Side-chain replacements in a minibinder against a Helicobacter DUF493 protein

A phenylalanine stands at the end of a glycine-containing loop in the target, a DUF493 domain-containing protein from Helicobacter. Its ring lies between the polar groups of that loop and the nonpolar side chains of nearby strands, and a helical minibinder of 67 residues is modelled against this surface.

Target sequence: MQEIEGKPQIDYPTQWEYRIIGKDKKELEEIVKGIFPSSYTLKDGNTSHGGKFVSIVVSTEVASEEERNELFAKLKNHPHISMVL

Starting binder: DEEFDEKEVYKKLVKLLDELLKKYPDSDIADFAKEVYETLKRNPMSPEEIRSIYKSMKKLAKEDEED

Predicted starting complex, target first:
């Protein structure tokens, strides 16, 4: 009988990517710098067709689900971040 | 609006993404709908993360329509 369907299994530590959407690329980069205490890498994401929104991709190693969720929450709660993926 | 169960919110998010891509194919919001779709395929996400993404997409789509 299967009992663990629908719950993802993630082994930590692992590399994790966050996609962060906002209106100003430089501001997004500064926000990430203030939230991520250890090494991370940044990549350009997309700029929307009308230029209204921009995204960046932040990759870092997370040591636990708690750390992953904490970083997500800090990004999500920032007033100048429109969406975090 | 905010208390959907975990499987229902996932289905609502996917439905919203599909609608945005069909209705506004060359729009700013459609571009980000594509990014959300790709992320859902690659990253396992918790129900709380899915709920957060759904609310954010609805908010952005609503603002885009009203502007």
């Amino acid at each position: 009988m299967q009992e663990i369907e629908g719950k993802p299994q993630i082994d930590y530590p692992t590399q994790w990517e966050y996609r962060i959407i906002g209106k100003d690329k430089k501001e997004l980069e500064e926000i990430v710098k203030g939230i991520f205490p250890s090494s991370y890498t940044l990549k350009d994401g997309n700029t929307s067709h009308g230029g209204k929104f921009v995204s960046i991709v932040v990759s870092t190693e997370v040591a636990s689900e708690e750390e992953r969720n904490e970083l997500f929450a800090k990004l999500k709660n920032h007033p100048h971040i429109s969406m975090v993926l | 609006d905010e208390e959907f169960d975990e499987k229902e919110v996932y289905k609502k998010l996917v439905k919203l993404l599909d609608e945005l891509l069909k209705k506004y194919p060359d729009s700013d919001i459609a571009d980000f709908a594509k990014e959300v779709y790709e992320t859902l395929k690659r990253n396992p996400m918790s129900p709380e993360e899915i709920r957060s993404i759904y609310k954010s997409m609805k908010k952005l789509a609503k603002e885009d329509e009203e502007d």

Every complex described here is a computed model, and every binding outcome is a prediction drawn from it, not a measurement.

The phenylalanine is target F53. At the start, the binder's second helix runs from the target loop at S48 to F53 across to target I21 and L85, while its third helix meets target F72, S82 and M83. Each variant is made from the current lead, initially the starting binder, and is judged against it.

1. D31E lengthens an aspartate in the second helix that rests against target S48 and H49 and hydrogen-bonds to the side chain and backbone of H49. In this variant, predicted recognition of the target is about equal to that of the current lead. Glutamate makes the same contacts, which suggests that the extra methylene is tolerated but adds nothing. D31 stays.

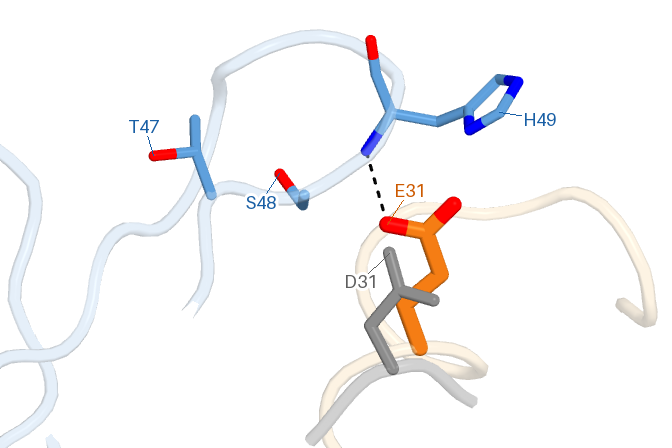
D31E is shown beside target T47, S48 and H49, with the old side chain gray, the new one orange and target residues blue. The close-ups each come from a single predicted structure, whose polar contacts are dashed; only those that persist from model to model count as bonds in the text.

2. D28E+F32Y alters the second helix, where D28 hydrogen-bonds to target S48 and the backbone of H49 and G50, and F32 lies against target I21 and F53. The predicted effect on binding is neutral. E28 loses the bond to target H49, while Y32 extends to target S82 and M83. Gains and losses may cancel, and neither replacement is kept.

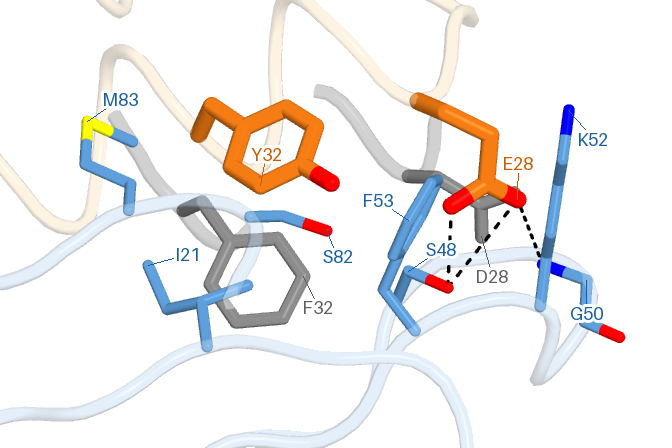
D28E+F32Y is shown with target I21, S48, G50, F53, S82 and M83.

3. D31S+L60F replaces the aspartate bonded to target H49 and a third-helix leucine that touches target F53, S82 and M83. Introducing the pair leaves predicted affinity about where it was. S31 touches only target S48, F60 keeps the leucine's partners, and binder D64 loses its salt bridge to target K52. The contacts do not explain why these losses cost so little. The current lead stands.

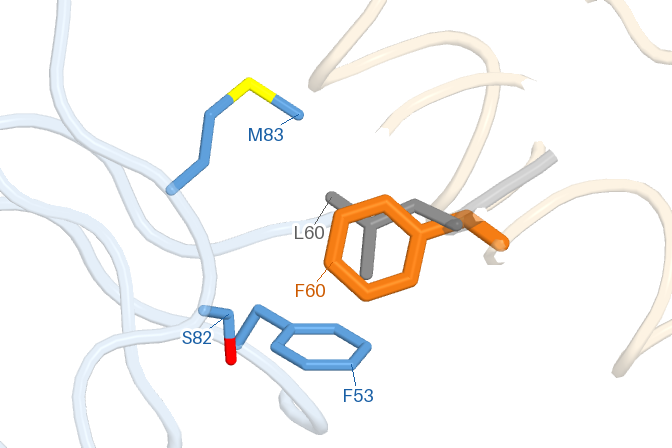
L60F is shown with target F53, S82 and M83.

4. D28W puts a bulky indole in place of the aspartate that hydrogen-bonds to the target loop. Modelled binding after D28W is about the same. Tryptophan lies against target K52 and F53 without those hydrogen bonds, so nonpolar burial may compensate for them. It is not adopted.

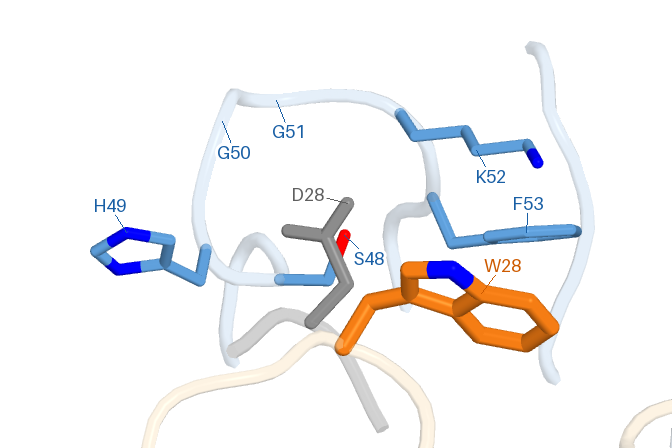
D28W is shown with the target loop from S48 to F53.

5. D28Q exchanges the same aspartate, with its bonds to target S48, H49 and G50, for a longer, neutral amide. Predicted affinity is greatly improved, and this variant becomes the current lead. Q28 touches target G51 and F53 and hydrogen-bonds to the backbone of K52 and F53. Binder S27 and D31 also gain bonds to the loop, although binder E49 loses its salt bridge to target R68. Glutamine probably suits this backbone because its amide can both donate and accept hydrogen bonds, whereas the carboxylates of aspartate and glutamate only accept.

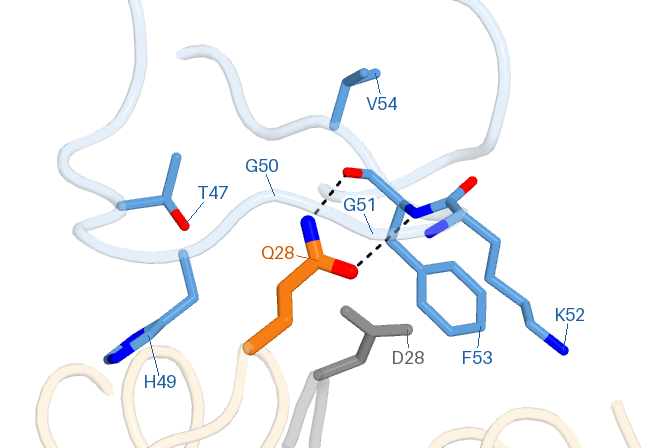
D28Q is shown with target H49, G50, G51, K52 and F53.

6. S27A removes the hydroxyl from a binder loop serine whose backbone hydrogen-bonds to target H49. In this variant, predicted recognition is poorer, so S27 stays. Alanine only grazes H49, and binder Q28 gains a bond to target S48 while losing that to the F53 backbone. The serine may help shape the turn that positions Q28.

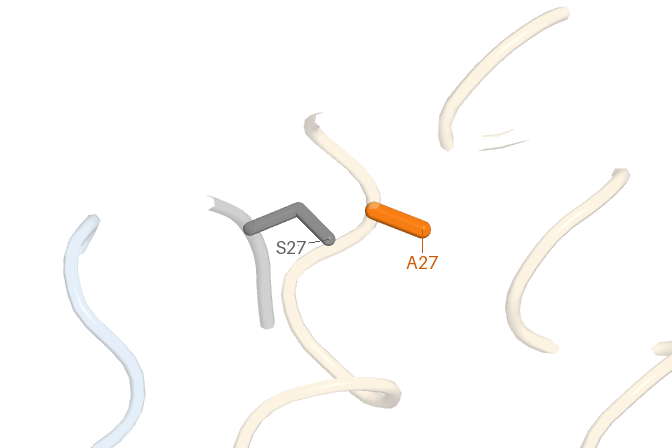
S27A is shown with the old binder laid onto the new pose, and no target residue is near enough to draw.

7. R42I+D64E replaces a second-helix arginine close to the like-charged target R19, and a third-helix aspartate that now only brushes target K52 and F53. Computed recognition roughly equals that of the current lead. The charge clash disappears, but I42 scarcely reaches target P8, E64 scarcely reaches K52, and the third helix loses contacts with target K76 and S82. Any relief may be offset, and the pair is dropped.

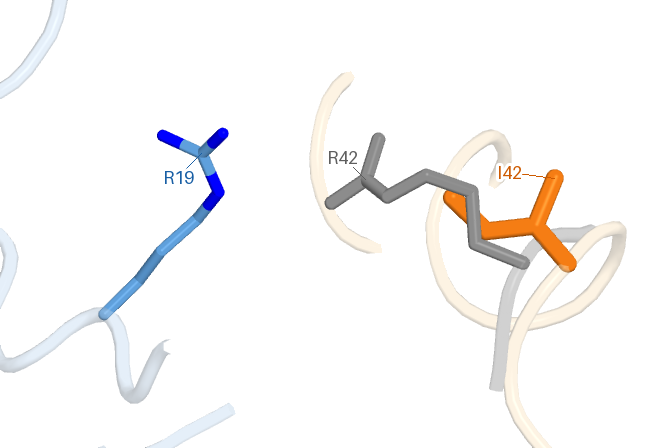
R42I is shown with target R19.

8. E49Q+L60M changes the third helix, where E49 rests on target F72 and L60 on target F53, S82 and M83. The predicted effect on binding is an improvement, and both replacements enter the current lead. Q49 adds a hydrogen bond to target N69, and M60 adds contact with target I21, each keeping its earlier partners. The new amide bond or the flexible methionine's longer reach could be responsible, but the variant does not separate them.

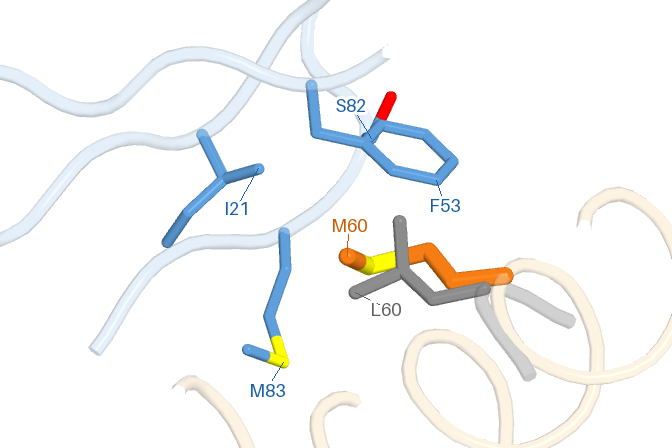
L60M is shown with target I21, F53, S82 and M83.

9. D26G+Q28N removes a loop side chain that skims target H49 and shortens the glutamine bonded to the backbone of target K52 and F53. Introducing the pair lowers predicted affinity, and it is discarded. N28 keeps the bond to F53 but not to K52, and binder D31 loses part of its hold on target H49. Asparagine may be too short, although glycine could also loosen the binder loop.

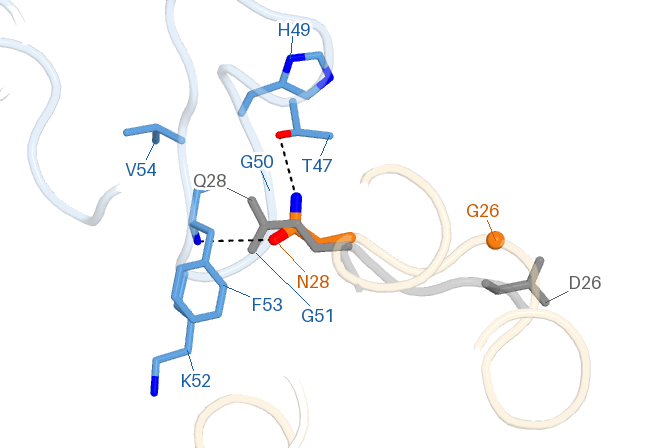
D26G+Q28N is shown with target H49, G50, G51, K52 and F53.

10. E6R+D64W+D67N replaces three acidic residues: E6 in the first helix has no lasting target contact, D64 grazes target K52, and the terminal D67 forms a salt bridge with K52. Predicted binding is stronger, and all three are carried forward. R6 stays off the interface, W64 brushes target K52 and F53, and N67 gives up the salt bridge. These contacts do not explain the gain; a less negative overall charge is one possibility.

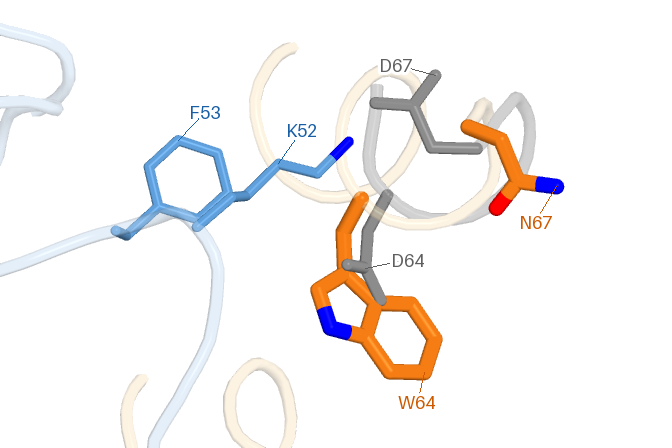
D64W+D67N is shown with target K52 and F53.

11. V36T puts a hydroxyl into the second helix, where valine touches target M83 and L85. Predicted affinity is essentially unchanged. Threonine keeps only L85, while binder I53 gains contact with target F72. Its similar branched shape probably makes it tolerable, but V36 stays.

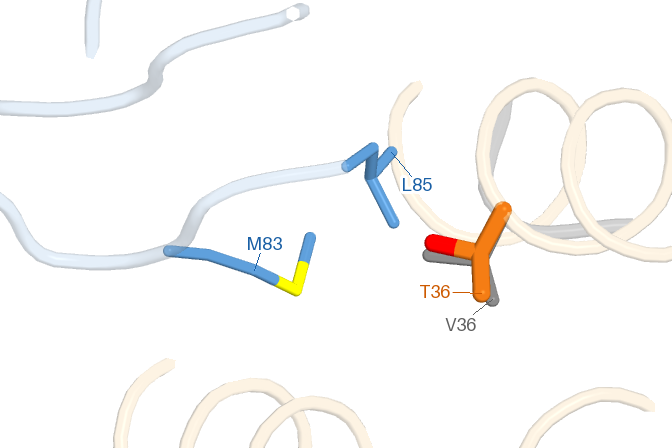
V36T is shown with target M83 and L85.

12. Y10K+S52A replaces a first-helix tyrosine without steady target contact and a third-helix serine resting against target K76. In this variant, predicted recognition is better, and it becomes the current lead. K10 stays off the interface, A52 still meets K76, and binder I53 gains contact with target F72. That contact also appeared with V36T, without benefit. Alanine's preference for helices or lysine's charge may matter more, though neither is tested alone.

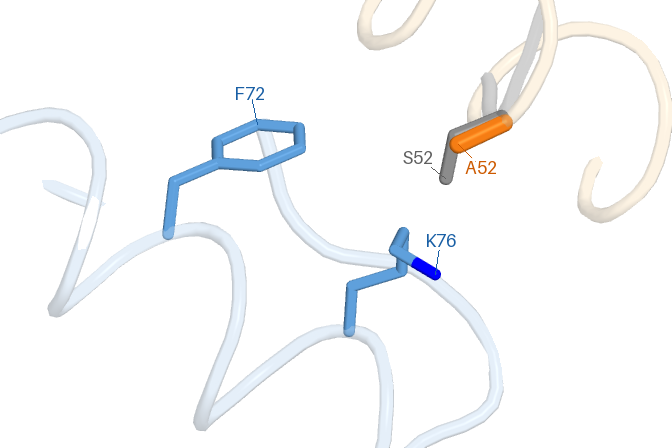
S52A is shown with target F72 and K76.

13. L21I+V36T changes a first-helix leucine outside the interface and the valine touching target M83 and L85. Modelled recognition is on a par with that of the current lead, which is retained. The new isoleucine makes no stable target contact, T36 again loses M83, and binder E35 slips off target L85. These contacts appear dispensable here.

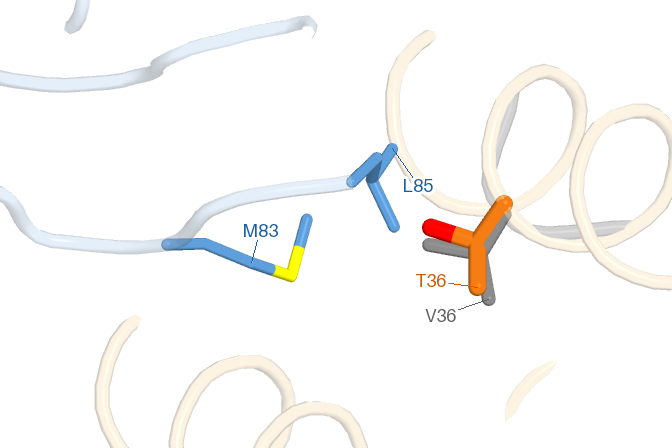
V36T is shown beside target M83 and L85.

14. E35I+V36T pairs the same valine replacement with removal of a second-helix glutamate that touches target L85 and forms a salt bridge with target R19. The predicted effect on binding is neutral. I35 still lies against R19, and T36 against L85. The salt bridge may contribute little, as is common for ion pairs exposed to water. Neither replacement is kept.

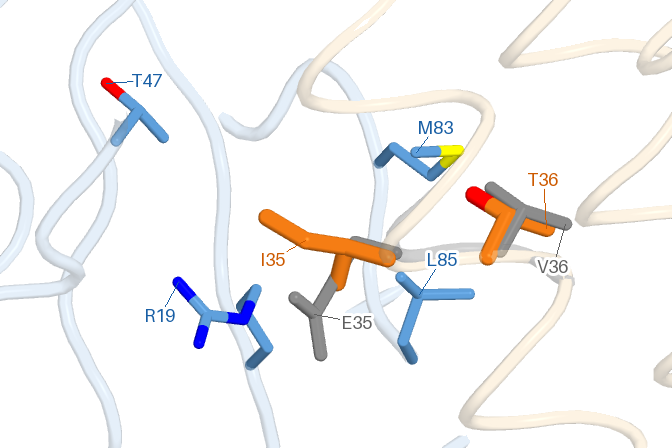
E35I+V36T is shown with target R19, T47, M83 and L85.

15. F4E places an acid at a first-helix position with no persistent target contact. Introducing it roughly preserves predicted affinity. Glutamate also stays clear of the target, and the result cautions against explaining earlier gains by net charge alone. F4 stays.

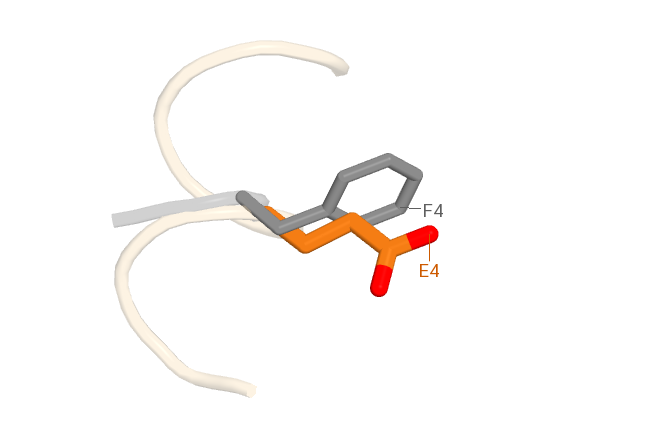
F4E is shown with no target residue close enough to draw.

16. F32L+E35I+M45F replaces the phenylalanine against target I21, T47 and F53, the glutamate paired with target R19, and a loop methionine that grazes target F72 and L85. Computed binding is about the same, and the current lead stands. L32 touches target I21, F53 and M83, I35 meets R19, and F45 settles against F72 and L85. Binder V36 and T39 lose contact with target M83 and L85 respectively, so packing seems merely redistributed.

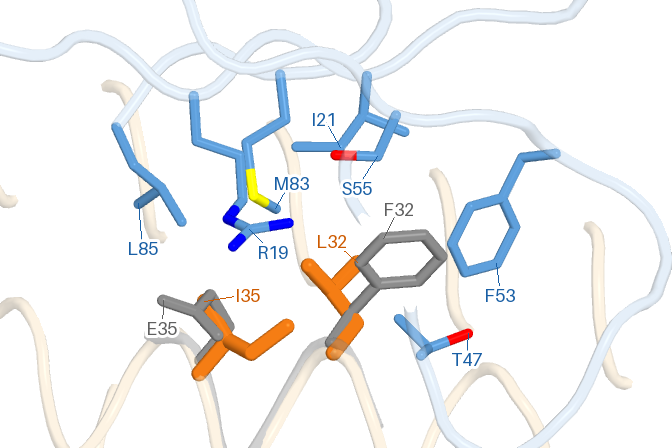
F32L+E35I is shown with target R19, I21, T47, F53, M83 and L85.

The best design overall is variant 12, which carries E6R+Y10K+D28Q+E49Q+S52A+L60M+D64W+D67N. It is predicted to bind far better than the starting binder, and its interface is modelled with confidence.

Final binder: DEEFDRKEVKKKLVKLLDELLKKYPDSQIADFAKEVYETLKRNPMSPEQIRAIYKSMKKMAKEWEEN

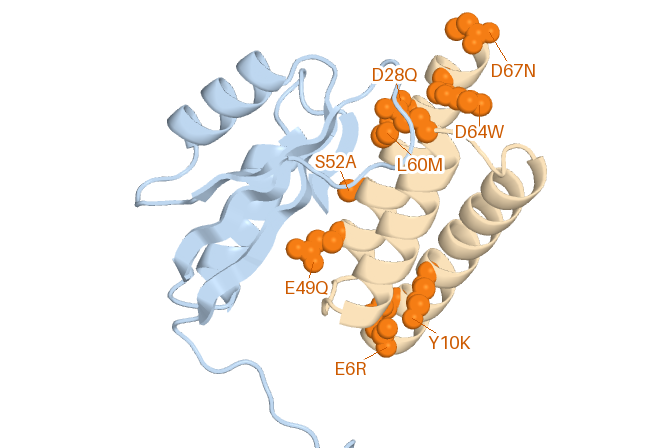
The whole final complex is shown with the target pale blue, the binder pale orange and the side chains that differ from the start as orange spheres.

The predictions favor, above all, glutamine at binder position 28, a neutral amide long enough to reach the backbone of target K52 and F53. They prefer serine to alanine beside it at 27, while position 31, facing target S48 and H49, is more permissive. Largely nonpolar side chains at binder positions 32, 36, 53, 57 and 60 cover target I21, F53, M83 and L85, with some latitude in shape. Methionine at 60 is favored together with glutamine at 49, which bonds to target N69. Y10K+S52A and E6R+D64W+D67N are likewise supported only as sets. The changes to avoid are S27A and D26G+Q28N, which disturb the modelled hold on the target loop, while variants with added aromatic bulk at 28, 32, 45 or 60, or with isoleucine near target R19, bring no predicted gain.